# Fitting an antibody to H-NS from Spiribacter

The surface our binder covers is a patch of loops and short helices toward the C-terminal end of an H-NS histone family protein from Spiribacter. The binder is an antibody Fv, with residues numbered sequentially along each chain.

Here is the target: MDLSNYTIEQLDQIKKDIDKEIVNRKKENAKRAQQELKKVAESYGFNLADLVGGAPVRARKKAAAQFQNPNDASQTWSGRGRKPAWVKAWESAGRSIEDLRIA

And here is the starting design: VH: QVQLVQSGAEVKETGESLNISCKVSGNSLTNYEISWVRQMPGNGLEWMGRIFLATSMTNYRPSFQGHVTISADKSTSTAYLQWRSLKASDTAMYYCAREEEKQGPDGGEFVYIDIWGQGTMVTVSS VL: EIVMTQSPLTLPVTPGAPASISCRSSQSLLNDNGNNFLDWYLQKPGQSPQLLIYLASNRASGVPDRFSGSGSGTDFTLKISRVEAEDVGVYYCMQYKRFRDFGQGTRLEIK

Predicted structure:
């Protein structure tokens, strides 16, 4: 490919197009890798989510728990996203969310 | 009605261990916090820490962390404040206090500390 | 830890006169729901503390209407419209937005 035949503006556009194609190919490769991992896990009798925490290509990282229900230790919340019902109930009783923070 | 009954007065020497108790009687609820509050002679109130009876989740004021232990026995609805080694500066009145659910101004349910034990006087001589 | 500062520390009052106690916090006690996490307590001589006001402005059950609380954020006031002899004791504000911290106390005295 002879780059001397292009203007600076054309080179910038080609560079942007290349970057976009690389991103798209990385996304497609990650999807295929995830599908293969799922098949391997199932061949051993496991669900992929149980082995690796359900890691899709853009898997959400599980945020560390910052709050705990004082009435049920199995219920925790990272403080991000939608408030759980037990947090909303706590606040509606006139109590502070900071009482729920894991020290 | 819910009441907090604390163990009796204690006279101890420096370096001794101590465990004082706070028993909840008349209890229909097990899921409230119990706080411990210190009042040194001639001084104001000082929150020491709390425990939630349902899970034993505890929090301490940093100045008390490591010096006292707050614990509970859910089966007897009793909270405890414990020292492994008493200091003369531990001479104080100790209160336990519990949250109670009350109806708010808009008819909603609100929770606030409204129930106090009678206090346990602890005297530590050297 | 939230520092709670009361003033005055000693309040002599003529019977029947009004009284006012100030409480300031080092951090805002107001949450996103509009609640101010501040209580007022009275400790009468020889007794355990008793709740007077919760969430800055609400009287607890059985508290006479001569007691009122006001304020928001970092500045709070307890008012007694007409002081009676039974009101003698030490008044504490307490924050409960994050853990608990008491003010130093205000001793109300009848002069």
């Amino acid at each position: 490919m002879d780059l001397s035949n292009y203007t600076i503006e054309q080179l910038d556009q080609i560079k942007k197009d290349i970057d976009k194609e690389i991103v798209n190919r990385k996304k497609e490769n990650a999807k295929r890798a995830q599908q293969e991992l799922k098949k391997v896990a199932e061949s051993y009798g496991f669900n992929l989510a149980d082995l690796v925490g359900g890691a899709p290509v853009r898997a959400r990282k599980k945020a560390a728990a910052q709050f705990q229900n004082p009435n049920d230790a199995s219920q925790t919340w990272s403080g991000r996203g939608r408030k759980p019902a037990w947090v909303k109930a706590w606040e509606s009783a006139g109590r502070s969310i900071e009482d729920l923070r894991i020290a | 009605q819910v009441q907090l009954v604390q163990s009796g007065a204690e006279v101890k020497e420096t370096g001794e261990s101590l465990n004082i108790s706070c028993k909840v009687s008349g209890n229909s609820l097990t899921n409230y916090e119990i706080s411990w509050v210190r009042q040194m002679p001639g001084n104001g109130l000082e929150w020491m820490g709390r425990i939630f009876l349902a899970t034993s989740m505890t929090n301490y004021r940093p100045s008390f962390q490591g010096h006292v232990t707050i614990s509970a026995d859910k089966s007897t609805s009793t909270a405890y404040l414990q020292w492994r080694s008493l200091k003369a500066s531990d001479t104080a009145m100790y209160y336990c206090a519990r949250e109670e659910e009350k109806q708010g101004p808009d008819g909603g349910e609100f929770v606030y500390i409204d129930i106090w034990g009678q206090g346990t006087m602890v005297t530590v001589s050297s | 830890e939230i520092v709670m500062t009361q003033s005055p520390l000693t309040l002599p009052v003529t019977p029947g006169a009004p009284a006012s106690i100030s409480c300031r916090s080092s951090q805002s006690l107001l949450n996103d729901n509009g609640n101010n996490f501040l209580d007022w307590y009275l400790q009468k001589p020889g007794q355990s503390p008793q709740l007077l006001i919760y969430l800055a402005s609400n009287r607890a059950s059985g508290v006479p209407d001569r007691f009122s609380g006001s304020g928001s954020g970092t500045d709070f006031t307890l008012k007694i419209s007409r002081v009676e002899a039974e009101d003698v004791g030490v008044y504490y504000c307490m924050q409960y937005k994050r853990f608990r911290d008491f003010g130093q106390g205000t001793r109300l005295e009848i002069k």

All structures are computed, and each change in binding reflects how a model judges the predicted interface, with nothing measured. Every mutant is built on, and compared with, the best design so far, which we call the template. We begin with a template that the model cannot place confidently.

## 1. Light-chain K97N and R98I

Our first edits, light-chain K97N and R98I, come out behind in the prediction. They remove neighboring positive charges from CDR-L3, but with no reliable pose before or after, we have no contacts to explain the result.

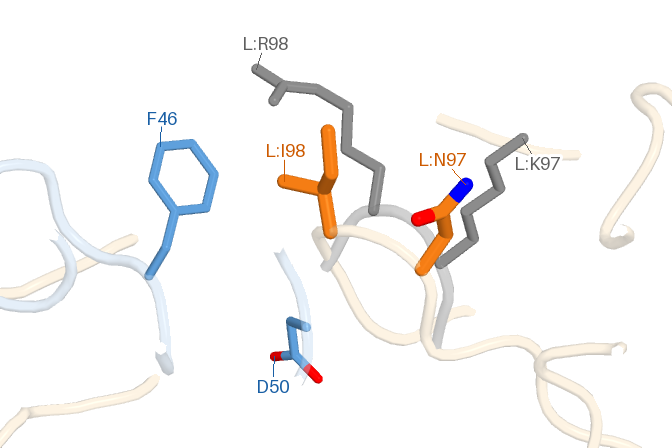
Light-chain K97N and R98I near target F46 and D50, with the old binder overlaid on the new pose, old side chains in gray, new ones in orange and target residues in blue. These views use one predicted model apiece and draw its polar contacts as dashes; the discussion ignores those that don't recur across predictions.

## 2. Heavy-chain N31L and F52P, light-chain F37Y

With heavy-chain N31L and F52P plus light-chain F37Y, predicted binding is weaker. CDR-H1 becomes greasier, CDR-H2 trades an aromatic ring for proline, and CDR-L1 gains a hydroxyl. The placement remains uncertain, and so does the cause.

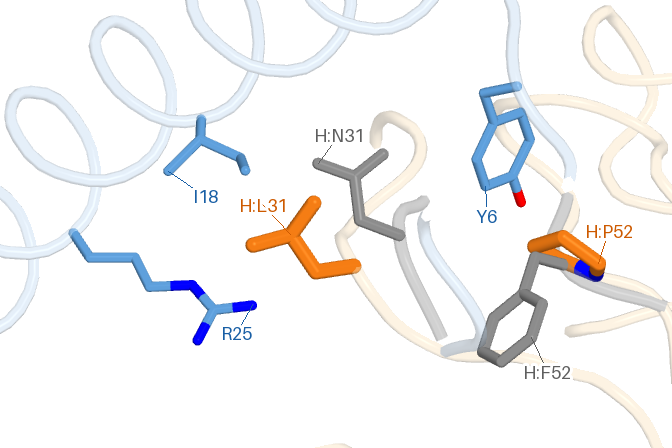
Heavy-chain F52P and N31L, overlaid on the old binder, with target Y6, I18 and R25.

## 3. Heavy-chain F110N, light-chain K97G

Heavy-chain F110N with light-chain K97G is predicted to be deleterious. CDR-H3 loses a ring and CDR-L3 a whole side chain, and again there is no dependable interface to inspect.

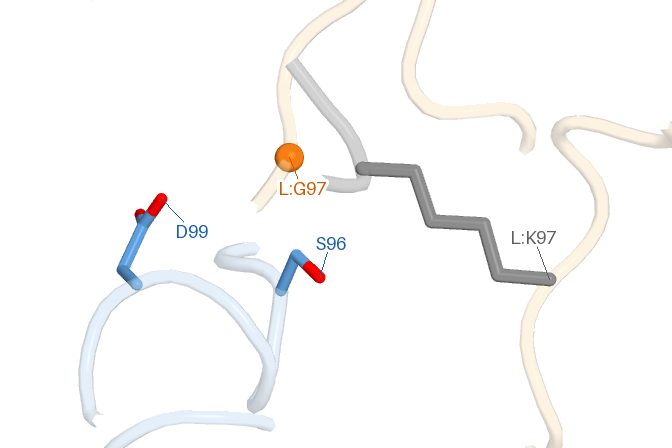
Light-chain K97G, overlaid on the old binder, with target S96 and D99.

## 4. Light-chain N33K and R98N

Light-chain N33K and R98N are predicted to impair binding. In effect, a positive charge moves from CDR-L3 to CDR-L1, and the antibody still finds no convincing seat.

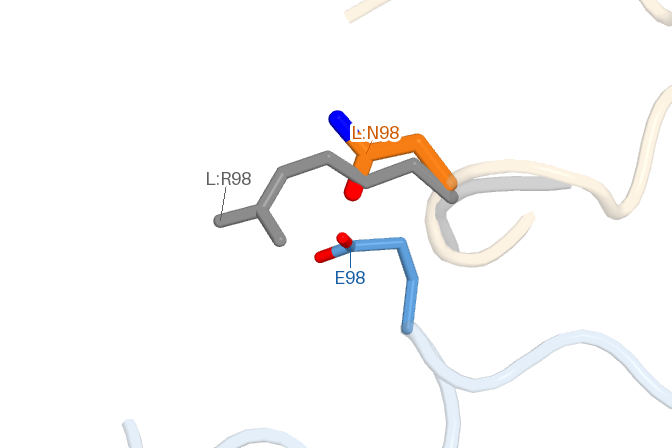
Light-chain R98N, overlaid on the old binder, with target E98.

## 5. Heavy-chain N31L and R50Y, light-chain R98K

The combination of heavy-chain N31L and R50Y with light-chain R98K comes out behind in the prediction. CDR-L3 keeps its charge while CDR-H2 loses one, but the pose is too uncertain to say what matters. The starting design remains our template.

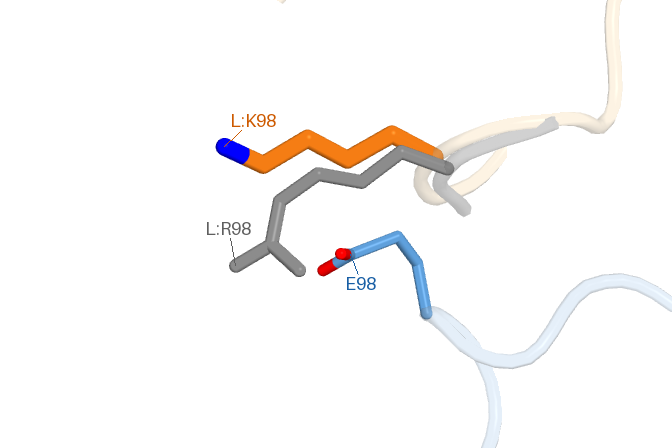
Light-chain R98K, overlaid on the old binder, with target E98.

## 6. Heavy-chain M57R

Heavy-chain M57R is predicted to be strongly beneficial. Where the methionine had no definable contacts, the model now settles on a pose. This CDR-H2 arginine hydrogen-bonds to the backbone of target Q68 and D99 and rests against target P70 and I102.

Notice that those residues lie far apart in sequence. Arginine offers a long stem for packing and a tip that donates hydrogen bonds, which methionine cannot do, so it plausibly anchors the antibody across both stretches. This mutant becomes the template.

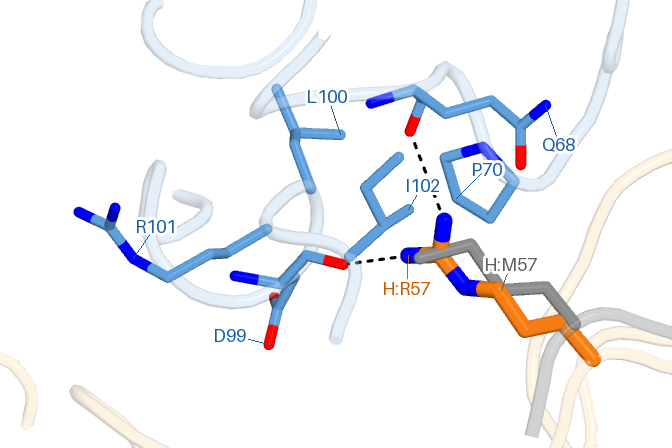
Heavy-chain M57R with target Q68, P70, D99 and I102.

## 7. Heavy-chain E109T, light-chain N35F

When we add heavy-chain E109T and light-chain N35F, predicted binding is stronger. Heavy-chain position 109 only grazes target S92 and A93, before and after. In CDR-L1, the asparagine brushed target E91, whereas the phenylalanine lies against target G94, and light-chain F37 now reaches that glycine too.

Glycine leaves its backbone exposed for a ring to cover, which may explain the gain, though we cannot separate the edits. Both go into the template.

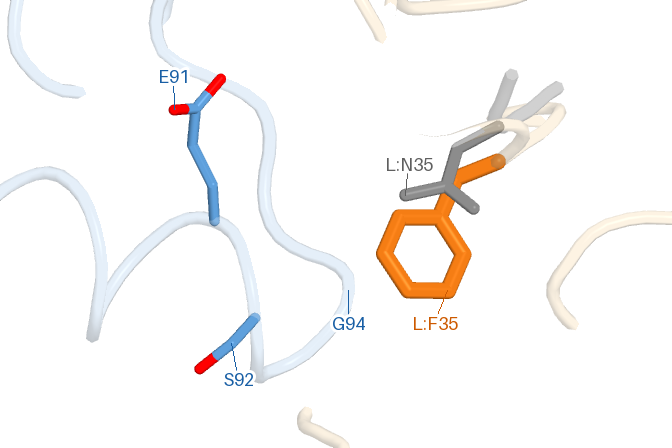
Light-chain N35F with target E91, S92 and G94.

## 8. Light-chain F37R and R98Y

Light-chain F37R and R98Y fall far behind in the prediction. In the template, the phenylalanine covers target G94, R95 and S96, while the arginine packs against target E98 and forms a salt bridge with it, despite the like charge of target R101 nearby. The mutant has no reliable pose. Putting a positive charge beside target R95 could be responsible, as could giving up the salt bridge.

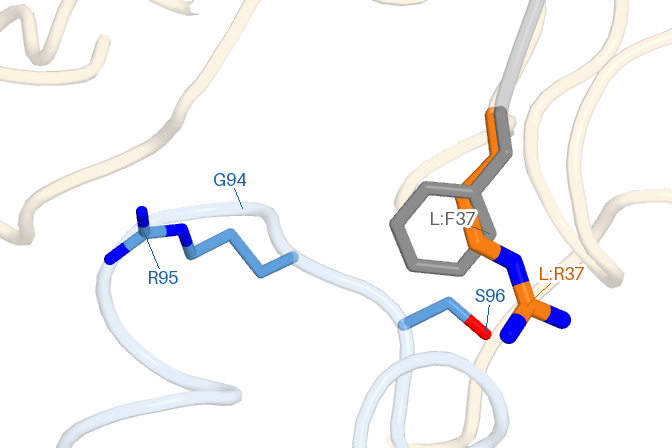
Light-chain F37R, laid onto the template's pose, with target G94, R95 and S96.

## 9. Light-chain R100N

Light-chain R100N is predicted to impair binding severely. This CDR-L3 arginine forms a salt bridge with target D99, and with the shorter, neutral asparagine the model loses confidence in the whole pose. A positive charge near this acidic part of the target seems valuable.

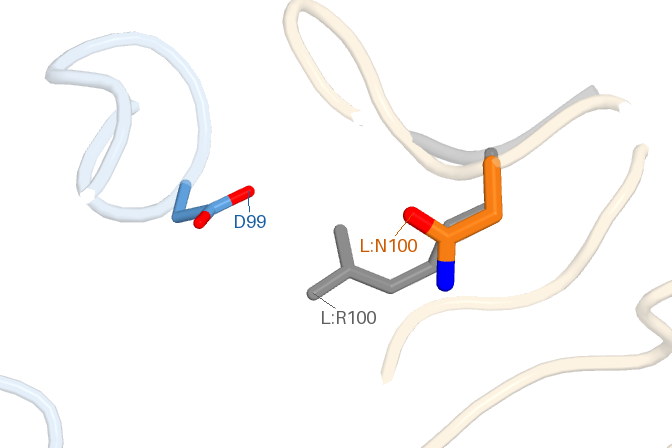
Light-chain R100N with target D99.

## 10. Heavy-chain F52M

For heavy-chain F52M, predicted binding is much weaker. The CDR-H2 phenylalanine sits against target P70, and methionine leaves the placement unresolved. Both side chains are hydrophobic, so the likely difference is shape: a flat aromatic face suits a proline ring better than a flexible chain does.

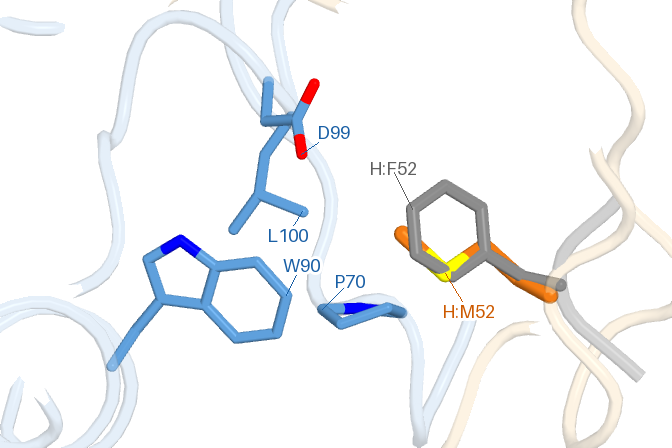
Heavy-chain F52M with target P70, W90, D99 and L100.

## 11. Heavy-chain Y32E

Heavy-chain Y32E is predicted to be deleterious. The CDR-H1 tyrosine only skims target N71, and the glutamate makes no lasting contact. Heavy-chain E33 gains a salt bridge with target R95, while light-chain F37 slips off target G94. These shifts offer no clear explanation, though the tyrosine may help support its own loop.

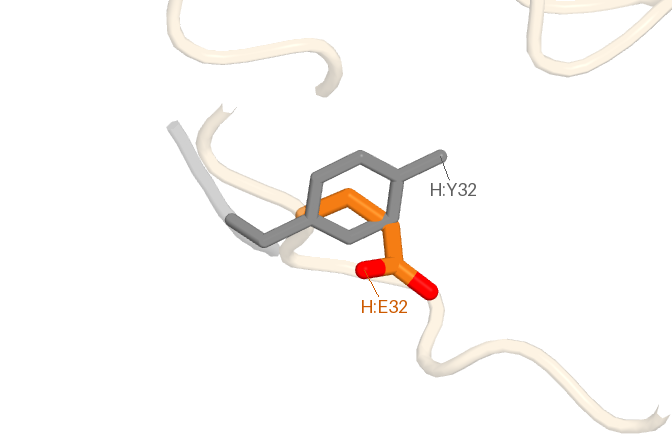
Heavy-chain Y32E, with no target residue close enough to be drawn.

## 12. Light-chain N31T and Y96W

Together, light-chain N31T and Y96W come out far behind in the prediction. The asparagine lightly touches target E91, and the tyrosine target G94 and S96, yet replacing them leaves no trustworthy pose. Tryptophan may be too broad for this spot, but such faint contacts do not account for so large a loss.

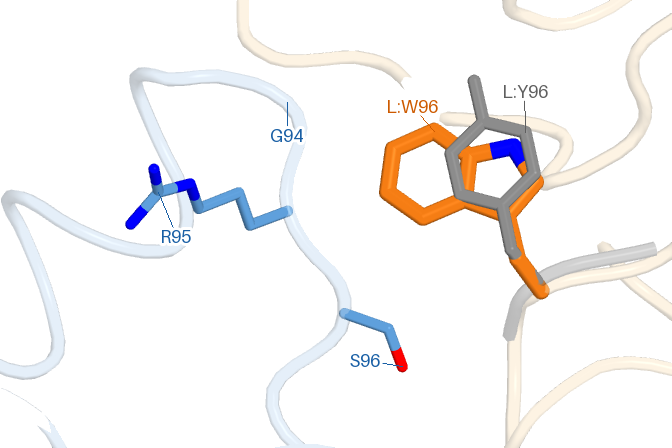
Light-chain Y96W with target G94, R95 and S96.

## 13. Heavy-chain T30P, Y32N and T55A

Heavy-chain T30P, Y32N and T55A weaken predicted binding. Both CDR-H1 positions give up their slight contact with target N71. In CDR-H2, the threonine hydrogen-bonds to the backbone of target P70 and packs against P70 and N71. Alanine bonds to the proline through its own backbone and still touches it, but no longer packs against N71.

Elsewhere, heavy-chain F52 gains target W90, while heavy-chain R57 loses its bond to target Q68. A looser hold on this target loop is a reasonable explanation, though we cannot assign it to one edit.

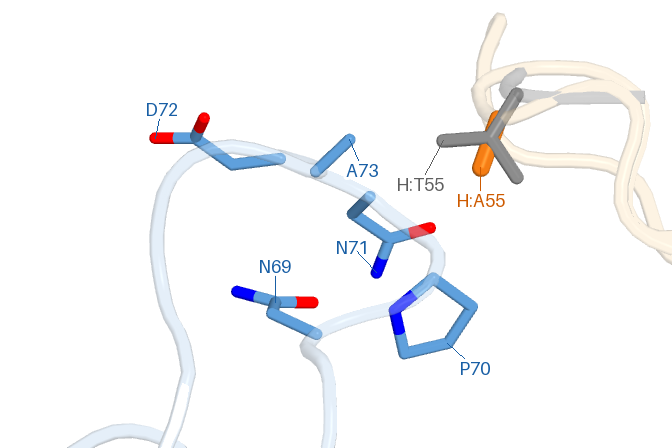
Heavy-chain T55A with target P70, N71 and A73.

## 14. Heavy-chain T30E, light-chain F35L and F37L

Heavy-chain T30E with light-chain F35L and F37L is predicted to be neutral. Heavy-chain E30 no longer brushes target N71. Light-chain L35 merely skims target E91, S92 and G94, but light-chain L37 covers target G94 through S96 as the ring did, suggesting that hydrophobic bulk is enough there.

Light-chain N31 gains hydrogen bonds to the backbone of target E91 and R95, and heavy-chain F52 meets target W90. Meanwhile, heavy-chain F110 leaves target G94, and light-chain R100 loses its salt bridge to target D99. So that bridge alone may not explain mutant 9. We keep the template.

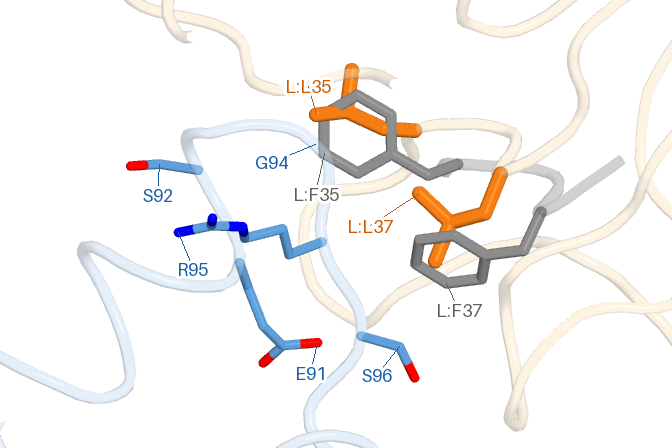
Light-chain F37L and F35L with target E91, S92, G94, R95 and S96.

## 15. Heavy-chain T55Y, light-chain F35P and L55F

Heavy-chain T55Y with light-chain F35P and L55F is predicted to be highly deleterious. In the template, the threonine holds target P70 and N71, and both light-chain residues rest on target G94. The mutant cannot be placed with confidence. The new rings may crowd the interface, or proline may distort CDR-L1.

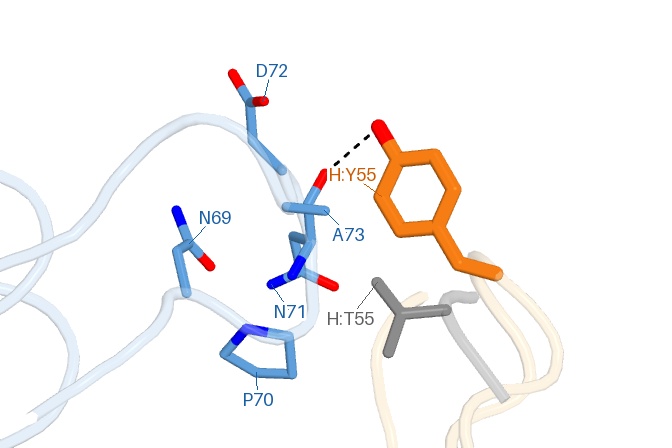
Heavy-chain T55Y with target P70, N71 and A73.

## 16. Light-chain L55E

Light-chain L55E leaves predicted binding about the same. The CDR-L2 leucine packs against target G94, whereas the glutamate makes no consistent contact, and light-chain F37 loses that glycine as well. Evidently, not every contact with target G94 is needed. The template stays.

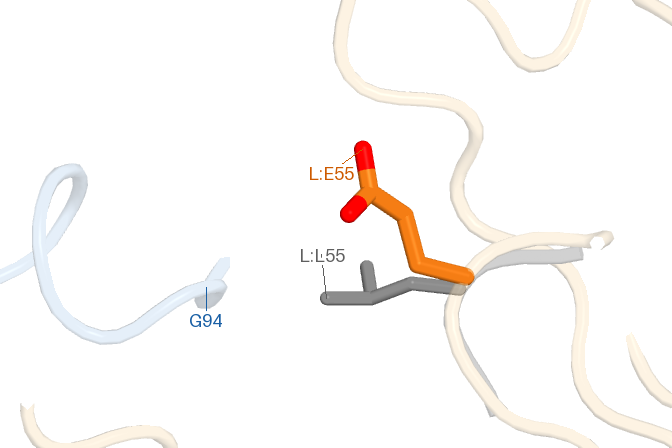
Light-chain L55E with target G94.

## 17. Heavy-chain L53P and F110L, light-chain Y96R

Heavy-chain L53P and F110L with light-chain Y96R are predicted to improve binding. Heavy-chain position 53 has no stable contact either way, and heavy-chain L110 keeps target A93 while letting go of G94. Where the light-chain tyrosine grazed target G94 and S96, arginine hydrogen-bonds to the backbone of G94.

Once more, an arginine finds exposed backbone. That is an attractive explanation, but the proline could also help by stiffening CDR-H2. All three edits enter the template.

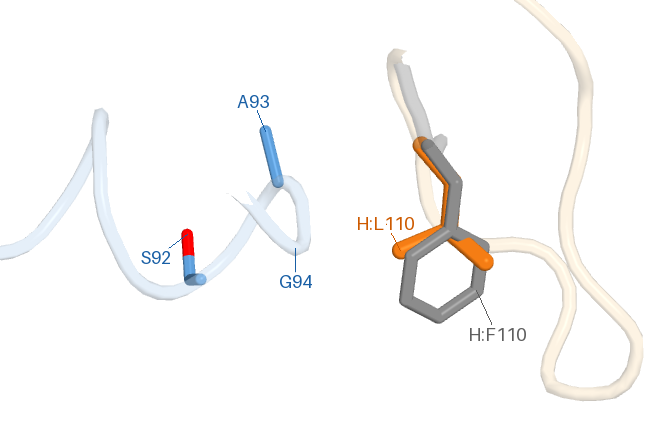
Heavy-chain F110L with target S92, A93 and G94.

## 18. Heavy-chain N31S, Y32H and T55D

With heavy-chain N31S, Y32H and T55D, predicted binding is weaker. The asparagine packs against target N71 and bonds to it through its own backbone, while serine offers a hydrogen bond without the packing. The tyrosine brushes target N71 and R95, the histidine only R95. Aspartate still touches target P70 but loses the threonine's hydrogen bond there, along with its packing on target N71 and A73.

Heavy-chain R50 gains a bond to the backbone of target D99, and heavy-chain F52 reaches target W90 and D99, but heavy-chain A54 leaves target N71 and heavy-chain R57 leaves target I102. As in mutant 13, the grip around target N71 seems to suffer.

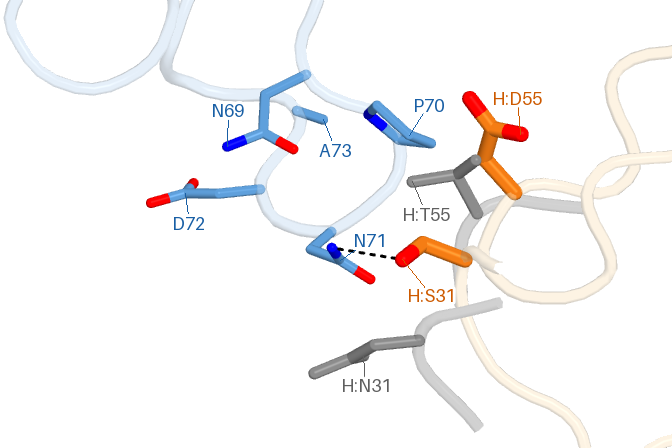
Heavy-chain T55D and N31S with target P70, N71 and A73.

## What this target wants

Our best design is mutant 17, carrying heavy-chain L53P, M57R, E109T and F110L with light-chain N35F and Y96R. Its predicted binding is far stronger than the starting design's, although confidence in the modelled interface is only moderate.

Here is its sequence: VH: QVQLVQSGAEVKETGESLNISCKVSGNSLTNYEISWVRQMPGNGLEWMGRIFPATSRTNYRPSFQGHVTISADKSTSTAYLQWRSLKASDTAMYYCAREEEKQGPDGGTLVYIDIWGQGTMVTVSS VL: EIVMTQSPLTLPVTPGAPASISCRSSQSLLNDNGFNFLDWYLQKPGQSPQLLIYLASNRASGVPDRFSGSGSGTDFTLKISRVEAEDVGVYYCMQRKRFRDFGQGTRLEIK

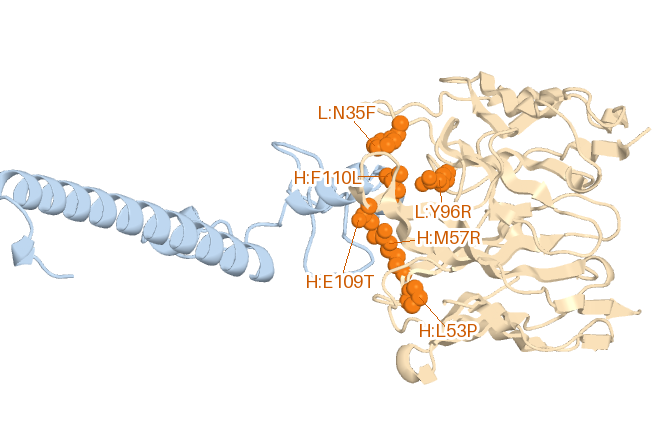
The whole final complex, with the target in pale blue, the binder in pale orange and side chains that differ from the start as orange spheres.

Around target Q68 to A73, the predictions most clearly favor arginine at heavy-chain 57, bonding to backbone, and phenylalanine at heavy-chain 52, facing target P70. With less certainty, they favor a small, hydrogen-bonding threonine at heavy-chain 55 and keeping heavy-chain N31 and Y32 beside target N71.

Across target A93 to S96, they favor hydrophobic cover from light-chain 35 and 37 and heavy-chain 110 and 111, with leucine apparently able to stand in for phenylalanine. Light-chain R96 adds a bond to exposed backbone, and heavy-chain E99 pairs with target R95. The acidic target residues E98 and D99 are best met by positive charge, supplied here by light-chain R98 and R100 and heavy-chain R50.

The predictions argue against removing the ring at heavy-chain 52, the tyrosine at heavy-chain 32 or the charge at light-chain 100. From combined edits, they also suggest avoiding larger rings at heavy-chain 55 and light-chain 96, and a positive charge at light-chain 37.